Designing a minibinder against a CdiI immunity protein

The site on this target, a CdiI immunity protein domain-containing protein, asks for two kinds of chemistry at once. Its aromatic rings offer greasy surface to cover, but beside them sit arginines and an acidic loop, whose charges are costly to take out of water without a partner. A 76-residue minibinder has to deal with both. All structures and binding effects described here are computed, and however believable they look, none has been measured.

Target sequence: MSIYSNIDKYIDYFSNTNREFCIIVSGYPEYEDELYNFIDEVYKSDLLKKDYRPYLESLEDSEELFNIIGTEEIIEYIDMADFETVKALLTYYVRWHRFDDEAWEWVAETGIFFKLLNRIKEIVG

Starting binder: QDRKDIIRIKASSVKTKEDREELAFLITQQLLKPYAAKLGKDSPEYQKALKLYNAVVNGDLSEYGDGIVEFPRVNN

Here is the predicted structure of the unmutated complex.
Amino acid sequence: MSIYSNIDKYIDYFSNTNREFCIIVSGYPEYEDELYNFIDEVYKSDLLKKDYRPYLESLEDSEELFNIIGTEEIIEYIDMADFETVKALLTYYVRWHRFDDEAWEWVAETGIFFKLLNRIKEIVG
Amino acid sequence: QDRKDIIRIKASSVKTKEDREELAFLITQQLLKPYAAKLGKDSPEYQKALKLYNAVVNGDLSEYGDGIVEFPRVNN
Repeated sequence: MSIYSNIDKYIDYFSNTNREFCIIVSGYPEYEDELYNFIDEVYKSDLLKKDYRPYLESLEDSEELFNIIGTEEIIEYIDMADFETVKALLTYYVRWHRFDDEAWEWVAETGIFFKLLNRIKEIVG
Repeated sequence: QDRKDIIRIKASSVKTKEDREELAFLITQQLLKPYAAKLGKDSPEYQKALKLYNAVVNGDLSEYGDGIVEFPRVNN
């Protein structure tokens, strides 16, 4: 199944930012199955940007971007982002979990996954 | 309540050179730059993040073991 054919399902899933995306079990986050399915489909897709780090560093506004990438202010930046930048940001947020197990909860609760998916749909739809 | 205000870095996740490069990037963007801008480079938060950064870059994470290193998220 393509992430693109499921995009409306995942937009609906992430639209409720008050959802309990994970619970803490024995000190570790356990995410809902739908979030794991989303991540699995992203990894199987063409949405992950190879070399996303140098891409983001090469942007003319990279200093402003990096000042907001860890805050809610990123939401308005995504509104105006082109497809390659959206892919790089998605990759950044998805891969952050490798080093912070609770990163996906923060990204989801902030509305960043919701915003990225809506922007992808706007660009490709 | 304040879980979302804490960044939790699990240094034990680093296994390869590419992992070190990626984590160094994340520490820079999530910690070092915001701390320098909001708190200053002499702040204890910046110095703690810089110590982890250097350990990651040098490939010597033995001090951290399988522990989680906590850093406050700096917000506007």

In each round, a script makes one mutation in the running best, which at first is the starting binder.

1. What does L23→Y do in the binder's first helix, where the leucine rests against target F99? The result is far inferior by the score. Tyrosine still meets F99, and binder K4 gains a salt bridge to target E109, but binder E22 stops packing against target Y52 and R95. The larger ring may crowd its neighbor out of position.

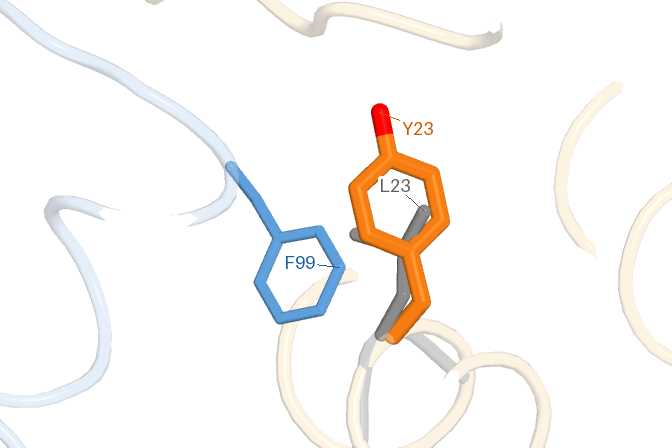
L23→Y beside target F99, with the old side chain in gray, the new one in orange and target residues in blue. Each close-up shows one of several predicted models, with close polar atoms joined by dashes; the text goes by what most predictions agree on, which may be fewer bonds.

2. How does S13→L fare, replacing a binder loop serine that touches target F99 and hydrogen-bonds to the backbone of target R98? By the score, it is inferior to the running best. Leucine only grazes R98 and has no hydroxyl to make the bond, so the added greasy bulk probably finds nothing useful to cover.

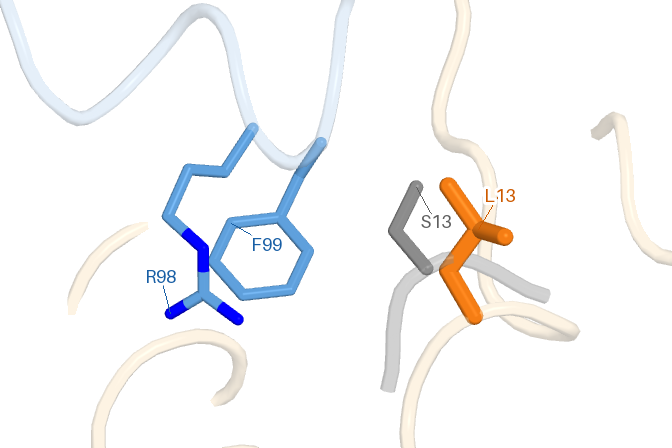
S13→L, shown with target R98 and F99.

3. Binder D19, in the first helix, forms a salt bridge with target R98, so what follows from D19→V? This design is far inferior by the score. Valine settles against target F99, the bridge is gone, and binder S13 loses its hold on R98 and F99. New packing by binder I7 and K10 apparently cannot make up for depriving the arginine of an acidic partner.

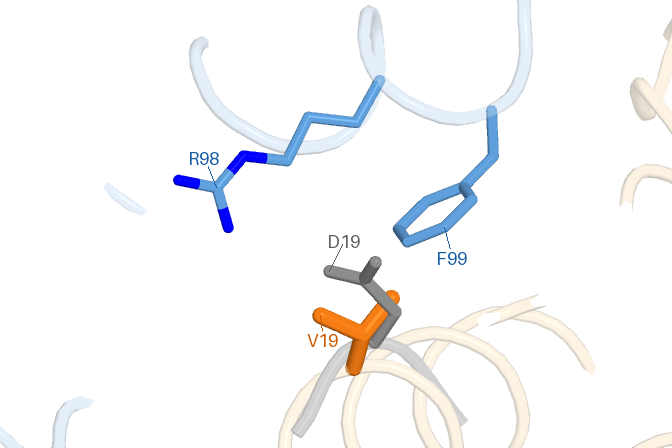
D19→V, shown with target R98 and F99.

4. What happens with L26→V, at a first-helix leucine lying against target Y92, W96 and F99? The mutant is far superior by the score and becomes the running best. Valine keeps W96 and F99 but gives up Y92. Binder K10 now packs against target F99 and D101, and binder K4 bridges to target E109, while binder S13 and E21 lose hydrogen bonds. A shorter side chain may let the binder seat more comfortably over the rings.

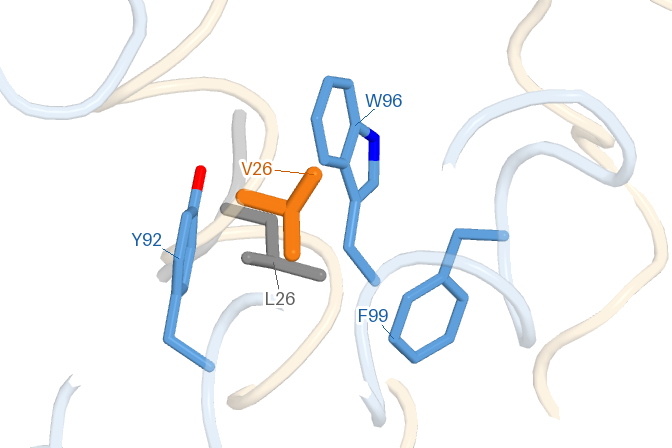
L26→V among target Y92, W96 and F99.

5. With V26 carried forward, what comes of Q30→I one helical turn along, where glutamine hydrogen-bonds to target Y92 and lies against both it and target W96? It is far inferior by the score. Isoleucine retains only W96, and binder V26 loses its contact with that ring. A pure hydrocarbon cannot replace the bond to the tyrosine, which is a likely part of the cost.

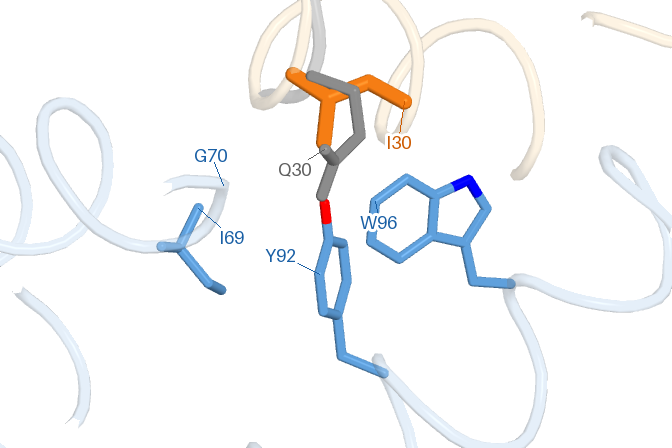
Q30→I with target I69, G70, Y92 and W96.

6. And what of Q30→E, which puts a similarly shaped acid in place of the same glutamine against target Y92 and W96? This too is far inferior by the score. Glutamate keeps the hydrogen bond and both packing contacts, and binder E21 even gains a salt bridge to target R53. The contacts don't explain the drop, though partly burying a charge among aromatic rings could.

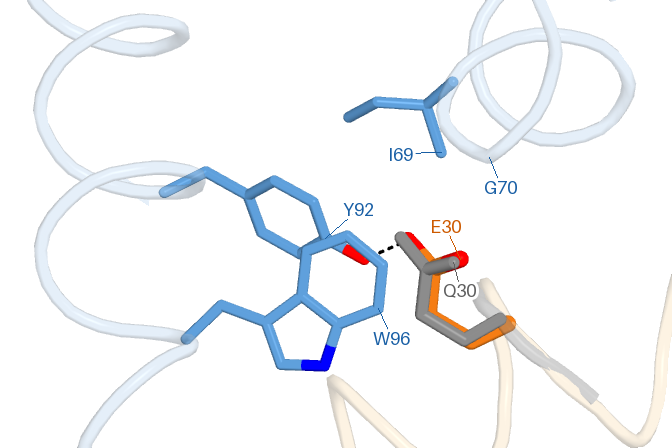
Q30→E with target I69, G70, Y92 and W96.

7. What is the effect of E22→Q? This first-helix glutamate bridges to target R95 and R98, hydrogen-bonds to target Y52, and packs against target Y52, R53 and F99. The score is about level, and the running best stays. Glutamine keeps only F99, and binder F25, V26 and Q29 shed some packing. Binder S13, however, regains its contacts with R98 and F99, which may offset the losses.

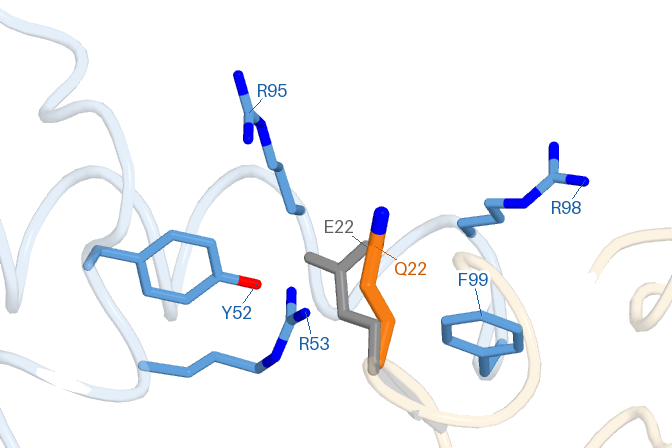
E22→Q surrounded by target Y52, R53, R95, R98 and F99.

8. Near the binder's C terminus, loop residue R73 leans on target W106; how does R73→F compare? By the score, phenylalanine is far inferior. It finds no lasting contact, binder R3 loses its salt bridge to target E102, and binder K10 loses packing against target F99 and D101. Two aromatic rings can stack well, but this loop may not hold them in a suitable geometry.

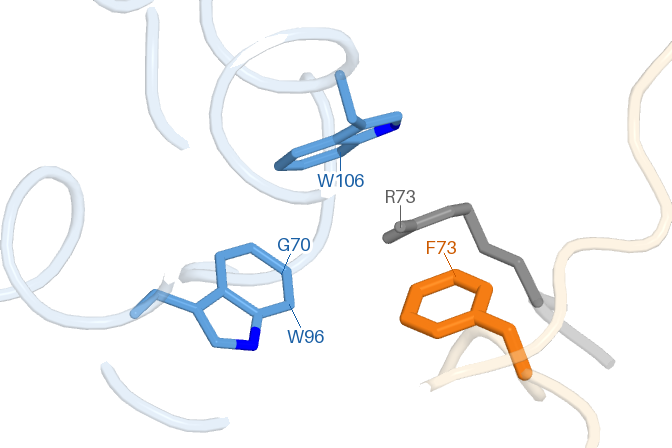
R73→F near target G70, W96 and W106.

9. What does F25→W bring to the first helix, where phenylalanine touches target R53, E57, F66 and Y92? The design comes out far inferior by the score. Tryptophan adds target Y52 and a hydrogen bond to E57 while keeping the other partners, yet binder V26 parts from target W96. Perhaps the bigger ring props the helix away from the aromatic patch, gaining local contacts at its neighbor's expense.

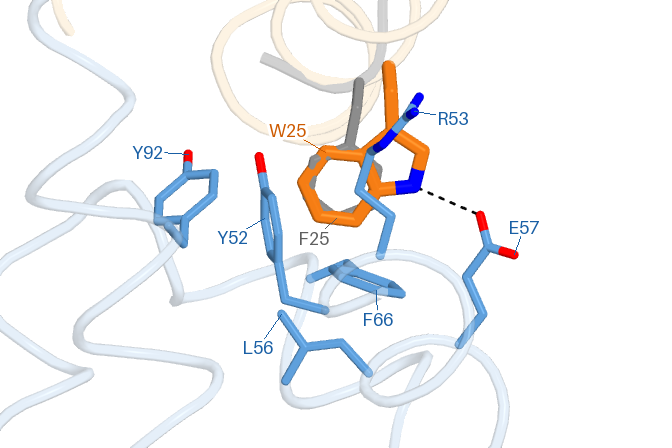
F25→W with target Y52, R53, L56, E57, F66 and Y92.

10. How does the design respond to R73→E, reversing the charge of the loop residue that rests on target W106? It is far inferior to the running best by the score. Glutamate makes no stable contact, binder R3 lets go of target I24 and E102, and binder K4 loses target E109. An added negative charge may be unwelcome near this acidic part of the target.

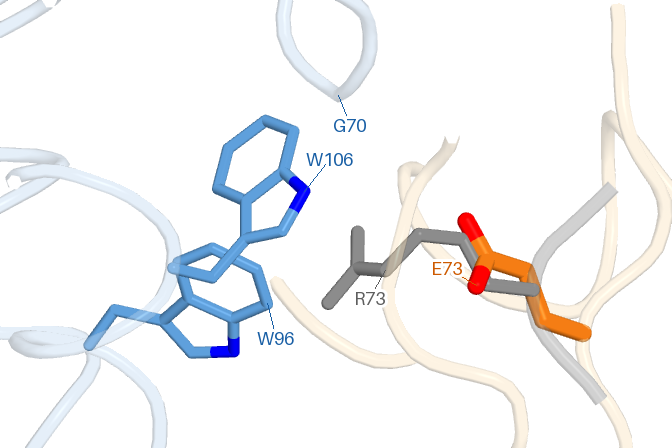
R73→E near target G70, W96 and W106.

11. What about E22→K, a charge reversal at the helix glutamate that pairs with target R95 and R98? Lysine proves far inferior by the score. It still touches target F99, but brings its positive charge close to R95. Since neutral glutamine also gives up the salt bridges and is tolerated, repulsion is a likelier explanation than the missing bridges alone.

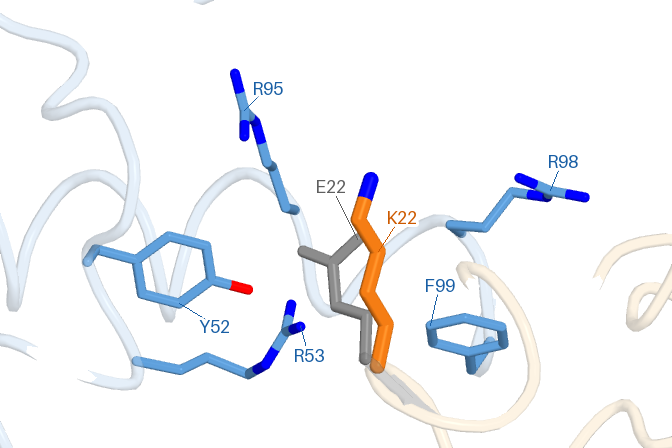
E22→K surrounded by target Y52, R53, R95, R98 and F99.

12. Where does R73→K lead, keeping the positive charge of the arginine that lies on target W106? It leads to a design far inferior by the score. Lysine merely brushes target G70 and W106, and binder R3, K10 and V26 each lose some packing. Charge alone seems insufficient in this pose, where arginine's flat guanidinium group may lie on the tryptophan in a way that lysine's amine cannot.

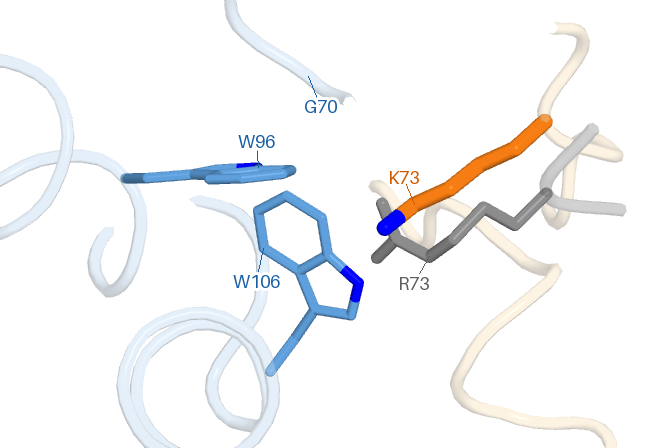
R73→K near target G70, W96 and W106.

13. Does E21→L change anything, at a first-helix glutamate in light contact with target R53? The score is essentially unchanged, so the mutation is not kept. Leucine likewise just skims R53, with a few contacts traded elsewhere. The position probably lies too near the rim of the interface for this swap to matter.

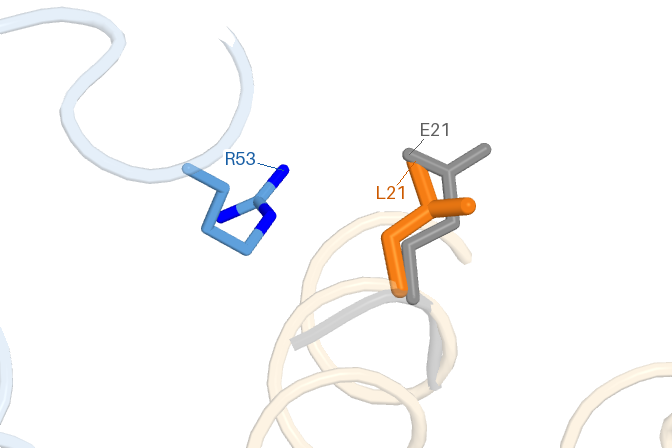
E21→L beside target R53.

14. In the binder's N-terminal loop, R3 packs against target I24 and forms a salt bridge with target E102; what does R3→P do? Proline is inferior by the score. It has no persistent contact with the target, and the other contacts hold. That points to a local cost, the loss of a long, positive side chain able to reach both partners.

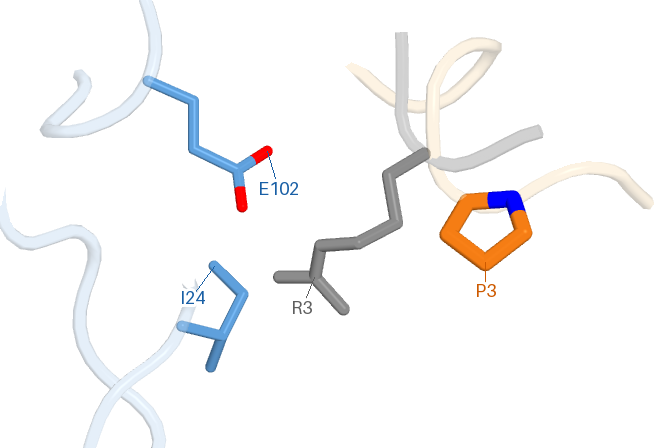
R3→P with target I24 and E102.

15. What if R73→G removes the loop side chain that meets target W106 altogether? The two designs score about the same, and the running best keeps its arginine. Glycine has no steady partner, and the binder shifts its pose: its R3 moves from target I24 and E102 to target G70 and T71, and its K4 from target E109 to W96. This alternative arrangement may compensate, so the tie says little about arginine's value in the original pose.

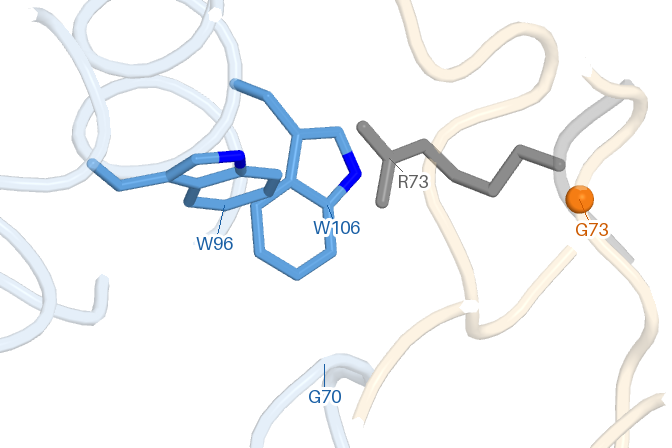
R73→G near target G70, W96 and W106.

16. How does Q29→V turn out, at a first-helix glutamine that in the running best sits against target F66, I69 and Y92? Valine is superior by the score, and this design takes over as the running best. It touches the same residues, while binder F25 loses contact with target E57. The patch is largely nonpolar, so a compact hydrocarbon probably suits it better than an amide that must shed water.

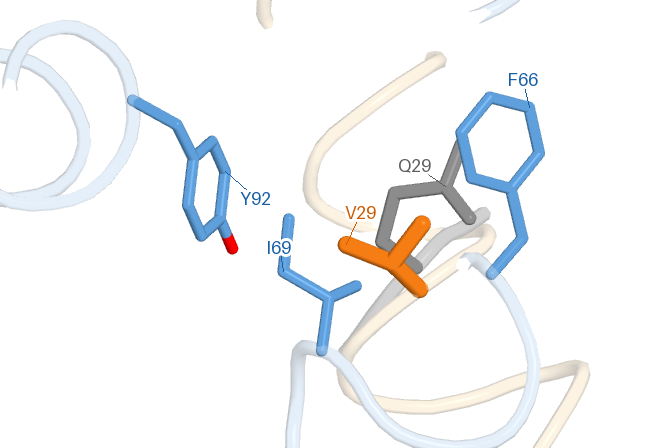
Q29→V against target F66, I69 and Y92.

17. With V26 and V29 both in place, what results from E18→D, shortening a first-helix acid that just reaches target R53? It is roughly even by the score and is not carried forward. Aspartate does form a salt bridge with R53. Such a pair at the interface edge may earn little, because water competes for both charges.

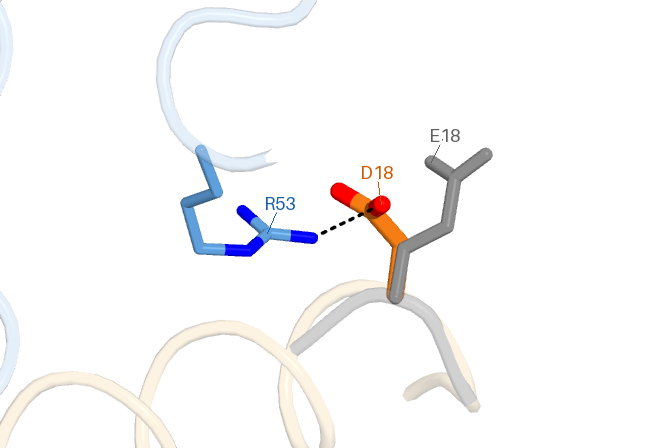
E18→D beside target R53.

18. What does L23→Q do to the helix position where leucine lies on target F99? The score hardly moves, and leucine stays. Glutamine packs against F99 as well. Set beside the tyrosine of round 1, this suggests that size and shape matter more here than greasiness.

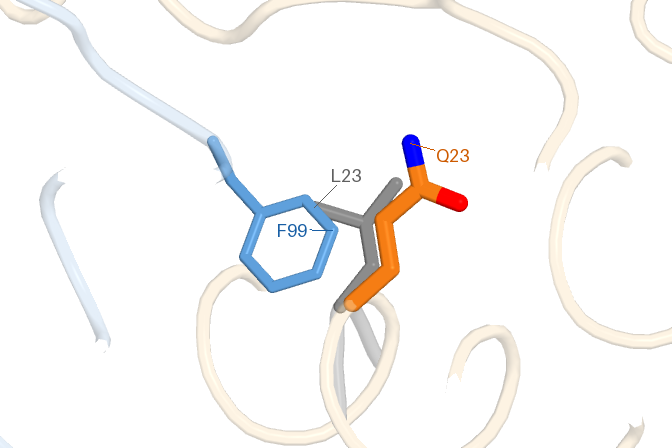
L23→Q beside target F99.

The overall best design carries L26→V + Q29→V. It is far superior to the start by the score, and its interface is predicted with confidence.

Final binder: QDRKDIIRIKASSVKTKEDREELAFVITVQLLKPYAAKLGKDSPEYQKALKLYNAVVNGDLSEYGDGIVEFPRVNN

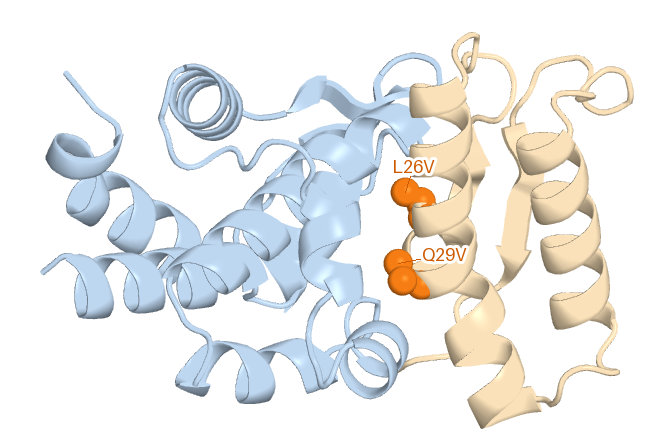
The whole final complex, with the target in pale blue, the binder in pale orange and the side chains changed by L26→V + Q29→V as orange spheres.

For this target, the predictions favor a helix that covers the aromatic patch without overfilling it. They prefer valine at binder position 26, against target W96 and F99, and at position 29, against target F66, I69 and Y92. Binder position 25 does better with phenylalanine than tryptophan, and position 23 accepts leucine or glutamine but not tyrosine. At binder position 30, they favor glutamine, a neutral hydrogen-bonding partner for target Y92, over either isoleucine or glutamate.

Around that core, the predictions favor complementary charges. Binder D19 pairs with target R98, and binder E22 with target R95 and R98, although position 22 can also be a neutral glutamine. Binder R3, K4, R8 and K10 face the target's acidic D101, E102 and E109, with only R3 tested by mutation. Binder R73 is the one residue tried at its position that rests firmly on target W106, and glycine matches its score only with a shifted pose.

The changes to avoid, by these predictions, are larger rings at binder positions 23 and 25, a positive charge at 22, leucine at 13, and nonpolar replacements that remove the polar contacts at 3, 19 or 30.